The target is thioredoxin from Opitutaceae.

Target sequence: MESTSSLVSHATVADFASVALDASADRLVLVDFWAGWCGPCKAMSPVLDEIASTHPDTVKVVKVDVDSEQKLALDHGIRALPTLLLIKDRAVVKQLVGLQSAAAISEAVAAA

Starting binder, a nanobody (VHH) numbered sequentially along its chain: EVQLVESGGGLVQAGGSLRLSCVASGIDISDGIIAWYRQPPGNERDWVATIHGFLTAYADSVKGRFTVSRDNAKNTLYLQMNSLEPEDTATYYCWDNDHDIWGQGTLVTVSS

Here is the predicted structure of the unmutated complex.
């Protein structure tokens, strides 16, 4: 799914406000905190790719590599990986900790 | 000499708790990737949990029941195990990714 990877944005501390918070005015933003040493993070990646490709007008996926962006993870209280934050109108409305199924993520998205 | 020494294993009833320790000597584990693995009797060694800095990740089978932590002043890794089940019976090992060093293991037996 070549288009899926181009629809997934990656954030740093420098651009997080723009790519995640500002964007959350128009779409529900799913922020995925992950690391290369995190097996469950890798398992969740295809689920997030599918969501990005299926709902491009209503959902945006933003990924944060916490090895590169430790301050960003700390500022959002992230302690366990993976963690998925759902952001709407610049506010965190839901936090999902650990590996999540497509159904669990879809339910959380619908309820936001 | 470089070594990791696990302790805290023992016999515990199902539903009980144990706290394992892994003391590092000859290396500094404070900023590296360090993990707990376990080997059930007659089985392969399975990943349990990893810590890198303040960030953690857990295998699905232990999520919500086990907590990994690190005391950098004591150069010690911990695994708090709650709500233990007979399936948690295993020899538990700590592993330092950066130096590829394993401890000798500590046996945990959970009786039903």
């Amino acid at each position: 799914m070549e288009s899926t990877s181009s629809l997934v944005s990656h954030a740093t501390v420098a651009d997080f406000a723009s790519v995640a918070l500002d964007a959350s005015a128009d779409r529900l933003v799913l922020v995925d905190f992950w690391a290369g040493w995190c097996g469950p993070c890798k398992a969740m990646s295809p689920v997030l790719d599918e969501i990005a490709s299926t709902h491009p007008d209503t959902v945006k996926v933003v990924k944060v590599d916490v090895d590169s962006e430790q301050k960003l993870a700390l500022d959002h209280g992230i302690r366990a990986l993976p963690t998925l934050l759902l952001i709407k109108d610049r506010a965190v409305v839901k936090q999902l900790v650990g590996l999540q199924s497509a159904a669990a993520i879809s339910e959380a998205v619908a309820a936001a | 000499e470089v070594q990791l020494v696990e302790s805290g294993g023992g016999l515990v009833q199902a539903g009980g708790s144990l706290r394992l320790s892994c003391v590092a000597s000859g290396i500094d584990i404070s900023d590296g990737i360090i993990a707990w693995y376990r080997q059930p009797p007659g089985n392969e060694r399975d990943w349990v949990a990893t810590i890198h800095g303040f960030l953690t990740a857990y295998a699905d089978s232990v999520k919500g029941r086990f907590t990994v932590s690190r005391d950098n002043a004591k150069n010690t890794l911990y695994l708090q195990m709650n709500s233990l089940e007979p399936e948690d019976t295993a020899t538990y090992y700590c592993w330092d990714n950066d130096h590829d060093i394993w401890g000798q293991g500590t046996l945990v037996t959970v009786s039903s």

All structures and binding effects here are computational predictions, and none comes from experiment.

## Mutant 1: Thr50Ile and Phe54Tyr

Both changes are in the binder's CDR2. The starting design has no reliable pose on the target, so neither old residue has known contacts. With this pair, the binder is predicted to bind less avidly. The mutant has no reliable pose either, and the start remains the running best.

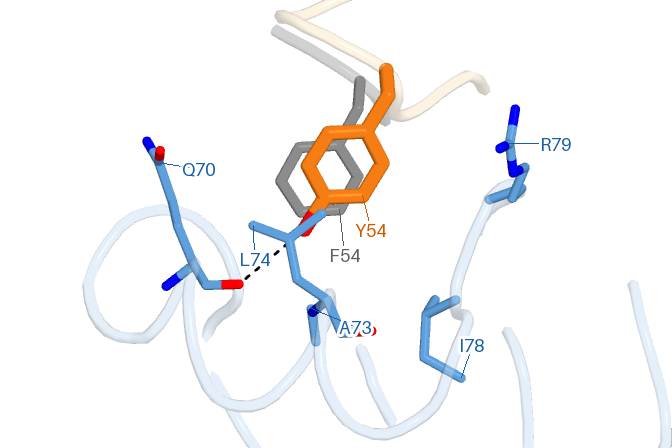
Phe54Tyr near the target's Gln70, Ala73, Leu74, Ile78 and Arg79, with the old side chain gray, the new one orange and target residues blue. In every panel, a dashed line is a polar contact in that particular model; the text goes by what most predictions agree on, which may be fewer bonds.

## Mutant 2: Phe54Ser and Thr56Arg

A ring gives way to a small polar group, and a threonine to a long cation, at CDR2 positions with no established partners. The computed verdict is detrimental. The placement stays uncertain, and the two effects cannot be separated.

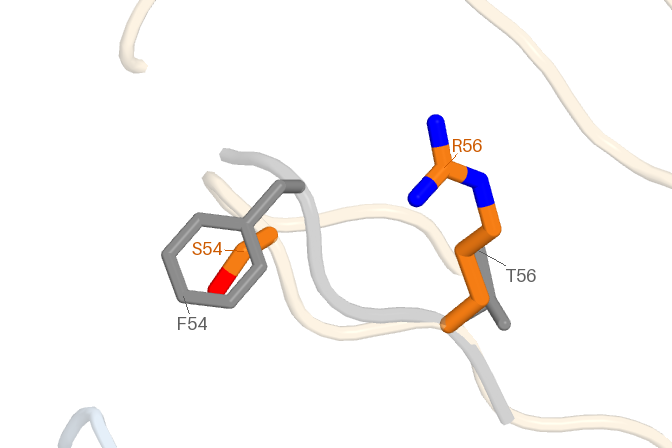
Phe54Ser and Thr56Arg, with the old binder laid onto the new pose and no target residue close enough to draw.

## Mutant 3: Thr56Ile

This change replaces the hydroxyl of Thr56, whose contacts are unknown, with hydrocarbon. It leaves the binder about equally good in the prediction. No dependable pose emerges, and the change is not kept.

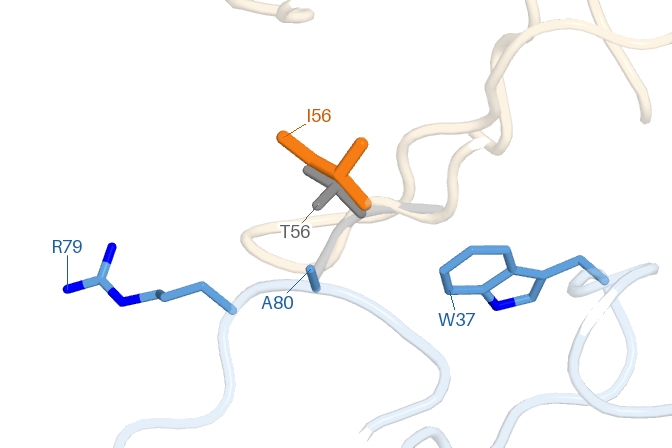
Thr56Ile near the target's Trp37, Arg79 and Ala80.

## Mutant 4: Phe54Lys and Tyr58Thr

Two CDR2 aromatics, neither with assignable contacts, become polar residues. The binder is now expected to bind less readily. Losing ring surface may matter, but without a trustworthy pose that is a guess.

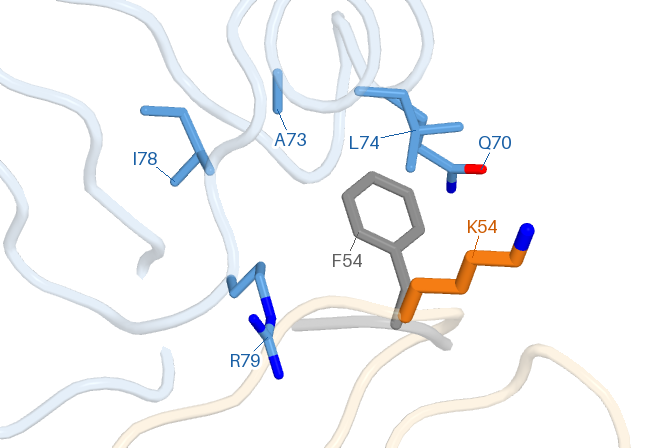
Phe54Lys near the target's Gln70, Ala73, Leu74, Ile78 and Arg79.

## Mutant 5: Thr56Phe and Ala57Val

Two CDR2 neighbors with unknown contacts become larger and more hydrophobic. With both changes, the modelled binder may well bind less avidly. It finds no settled position, so contacts offer no explanation.

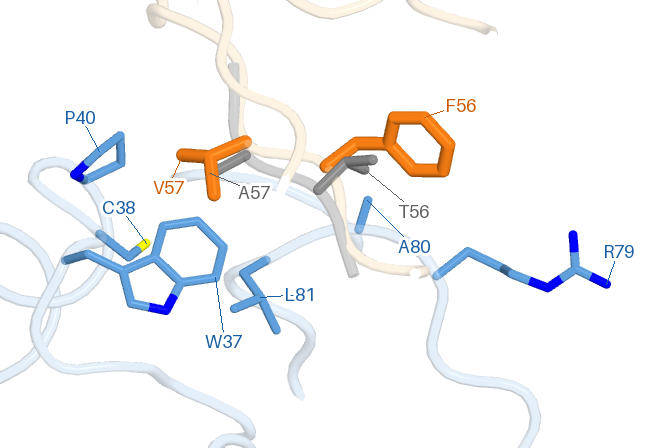
Thr56Phe and Ala57Val near the target's Trp37, Cys38, Pro40, Arg79, Ala80 and Leu81.

## Mutant 6: Thr50Phe

A ring replaces Thr50, which has no established partner. The change is predicted to be detrimental. The pose remains unresolved, though both mutants that enlarge this residue fare worse, hinting at limited room.

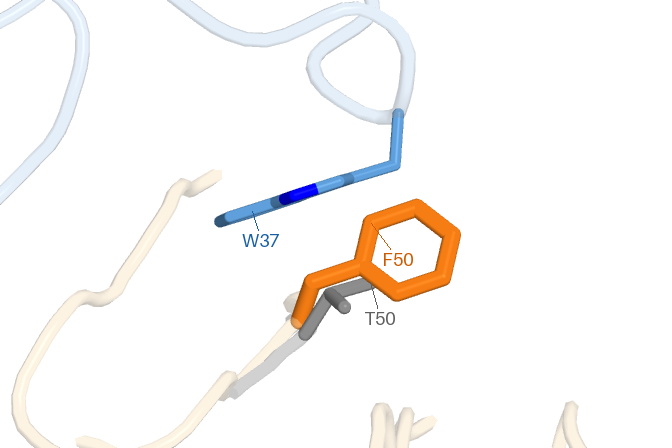
Thr50Phe near the target's Trp37.

## Mutant 7: Leu55Val

Leu55 in CDR2, also without assignable contacts, is shortened by one carbon. Leu55Val leaves a weaker binder in the prediction. Reduced hydrophobic reach is a possible cause, but there is no firm pose to check it against.

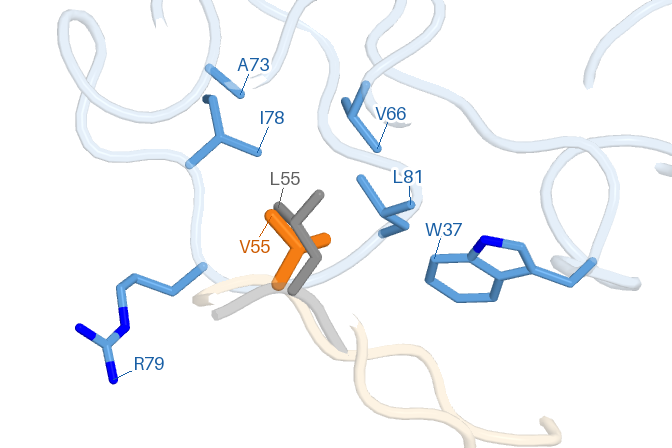
Leu55Val near the target's Trp37, Val66, Ala73, Ile78, Arg79 and Leu81.

## Mutant 8: Leu55Asp and Thr56Lys

Opposite charges replace two CDR2 residues whose partners are unknown. The binder is now predicted to bind less readily. Its placement is still unreliable, and neither change can be singled out.

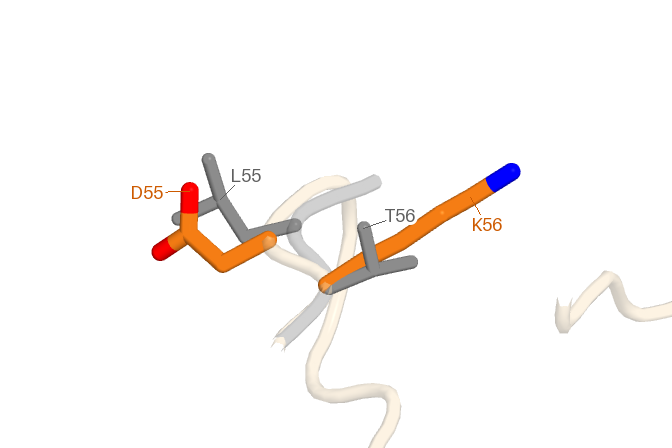
Leu55Asp and Thr56Lys, with the old binder laid onto the new pose and no target residue within drawing range.

## Mutant 9: Ile33Leu

This CDR1 change moves a methyl branch on a residue with no known contacts. With Ile33Leu, the binder is predicted to bind more avidly. A credible pose appears, in which Leu33 rests against the target's Trp37. Leucine's shape probably suits the flat indole better, helping the binder settle. This becomes the running best.

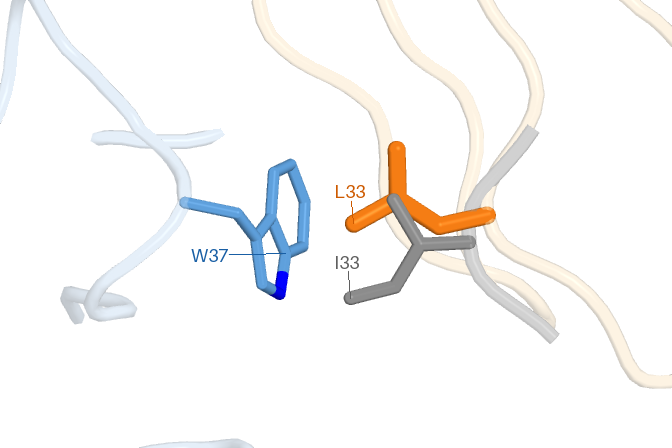
Ile33Leu beside the target's Trp37.

## Mutant 10: His99Asn

His99 in CDR3 makes no lasting contact with the target. The computed verdict on its replacement is inconsequential. Asn99 makes none either, which likely explains the indifference, and His99 stays.

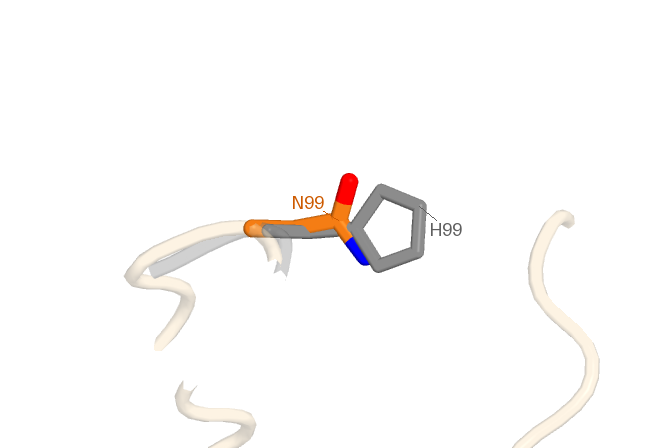
His99Asn, with no target residue close enough to draw.

## Mutant 11: Phe54Arg

In the running best, Phe54 lies against Gln70, Ala73 and Leu74 on a target helix. Replacing it with arginine leaves a far weaker binder in the prediction. The reliable pose is lost, probably because a flexible, charged side chain covers this largely nonpolar patch poorly.

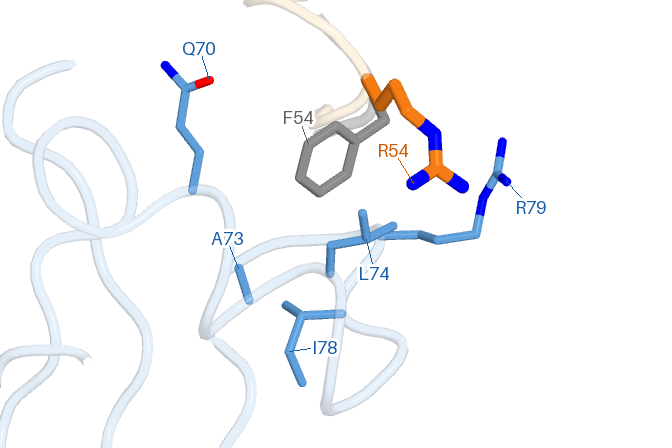
Phe54Arg near the target's Gln70, Ala73, Leu74, Ile78 and Arg79.

## Mutant 12: Phe54Gly

This change removes the side chain that touches the target's Gln70, Ala73 and Leu74. The binder is now expected to bind far less readily. Again no dependable pose remains. Glycine leaves the helix uncovered and may also loosen CDR2.

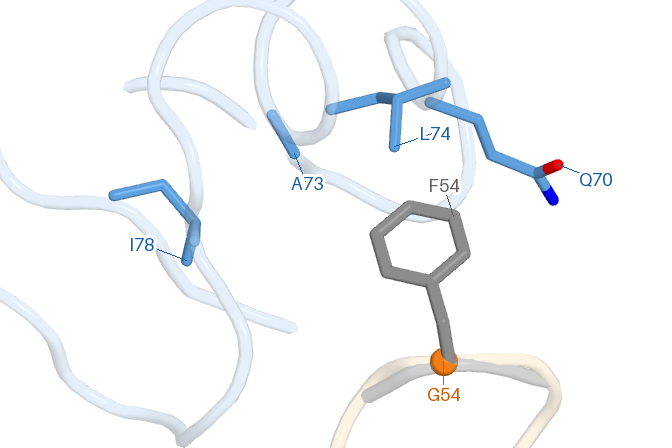
Phe54Gly laid onto the earlier design's pose, near the target's Gln70, Ala73, Leu74 and Ile78.

## Mutant 13: Leu55Phe

Leu55 sits among the target's Trp37, Val66, Ile78, Arg79 and Leu81, a mostly hydrophobic pocket. With Leu55Phe, the modelled binder binds far more avidly. Phe55 keeps those partners and also reaches the helix at Gln70, Ala73 and Leu74. The binder's Phe54 loses touch with Ala73, and its Thr56 gives up a hydrogen bond to the backbone of the target's Arg79. Filling the pocket more completely appears to outweigh both losses. This is the new running best.

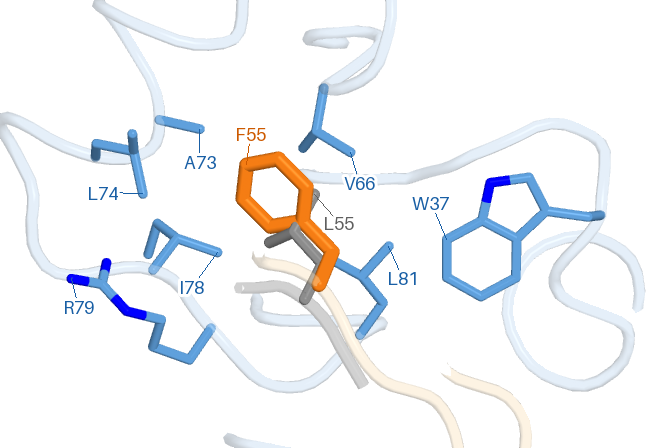
Leu55Phe among the target's Trp37, Val66, Ala73, Leu74, Ile78, Arg79 and Leu81.

## Mutant 14: His52Lys and Asn97Lys

His52 in CDR2 leans on the target's Trp37 and hydrogen-bonds to it, while Asn97 in CDR3 has no persistent target contact. The predicted verdict on the pair is beneficial. Lys52 loses the hydrogen bond but stays against Trp37 and forms a salt bridge with the target's Asp67. The binder's framework Lys63 also meets the target's Gly98. Lys97 finds no steady partner, so the salt bridge is the likelier cause, although neither change is tested alone. Both join the running best.

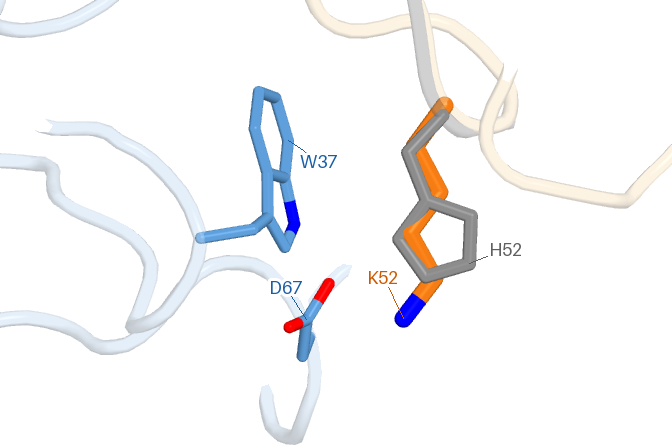
His52Lys beside the target's Trp37 and Asp67.

## Mutant 15: Phe55Tyr

A hydroxyl is added to Phe55, which contacts the target's Trp37, Val66, Gln70, Ala73, Leu74, Ile78, Arg79 and Leu81. Phe55Tyr leaves a far weaker binder in the prediction. Tyr55 keeps most of these contacts and hydrogen-bonds to the backbone of Gln70, but the binder's Phe54 parts from Gln70 and its Lys63 from the target's Gly98. The new bond probably cannot repay the cost of burying a polar group in a snug pocket.

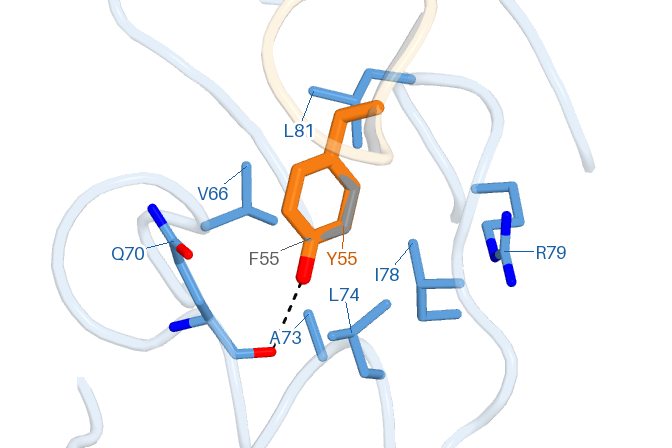
Phe55Tyr among the target's Val66, Gln70, Ala73, Leu74, Ile78, Arg79 and Leu81.

## Mutant 16: Phe54Tyr

A hydroxyl is added to Phe54, which now touches the target's Gln70 and Leu74. The binder is expected to bind about as before. Tyr54 has the same partners, so the ring seems to do the work, with the hydroxyl perhaps facing solvent. The running best keeps Phe54.

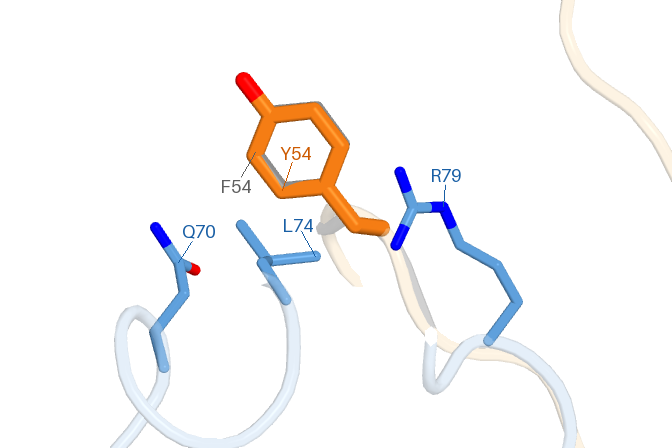
Phe54Tyr near the target's Gln70, Leu74 and Arg79.

## Mutant 17: Asp28Thr and Phe55Leu

Asp28 in CDR1 has no stable target contact, while Phe55 spans the target's pocket from Trp37 to the helix. With both changes, the binder is predicted to bind less avidly. Thr28 makes no steady contact, and Leu55 no longer reaches the target's Gln70, Ala73 or Leu74. The binder's Phe54 regains Ala73, and its Thr56 recovers the bond to the backbone of the target's Arg79. This mirrors mutant 13 and suggests that the underfilled pocket is responsible.

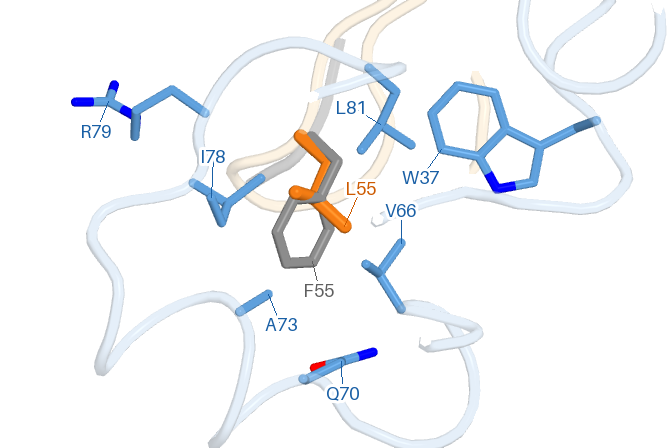
Phe55Leu among the target's Trp37, Val66, Gln70, Ala73, Ile78, Arg79 and Leu81.

## The overall best

The best design is mutant 14, carrying Ile33Leu, His52Lys, Leu55Phe and Asn97Lys. It is predicted to bind far better than the start, with a well-defined interface.

Final sequence: EVQLVESGGGLVQAGGSLRLSCVASGIDISDGLIAWYRQPPGNERDWVATIKGFFTAYADSVKGRFTVSRDNAKNTLYLQMNSLEPEDTATYYCWDKDHDIWGQGTLVTVSS

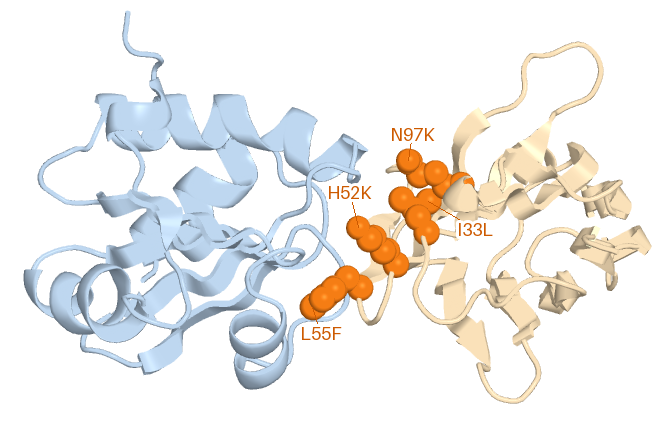
The whole final complex, with the target pale blue, the binder pale orange and the side chains that differ from the start as orange spheres.

## What this target wants from a binder

The predictions favor an interface carried by CDR2 and centered on phenylalanine at binder position 55, filling the hydrophobic pocket between the target's Trp37, Leu81 and the helix bearing Leu74. Position 54 favors an aromatic ring against that helix, either phenylalanine or tyrosine.

The target's Trp37 is a second anchor, contacted by the binder's Leu33, Thr50 and Lys52. Leucine is preferred to isoleucine at 33, and lysine at 52 plausibly helps by reaching the target's Asp67.

The binder's Thr56 pairs backbone to backbone with the target's Arg79 and Leu81, and its Ala57 touches the target's Cys38. The framework extends the interface, with Trp47 against the target's Pro40, Asp60 against its Leu99, and Lys63 touching its Gly98 and hydrogen-bonding to the Leu99 backbone.

The predictions argue against a smaller side chain or an added hydroxyl at 55, against arginine or glycine at 54 and, more tentatively, against extra bulk at 50.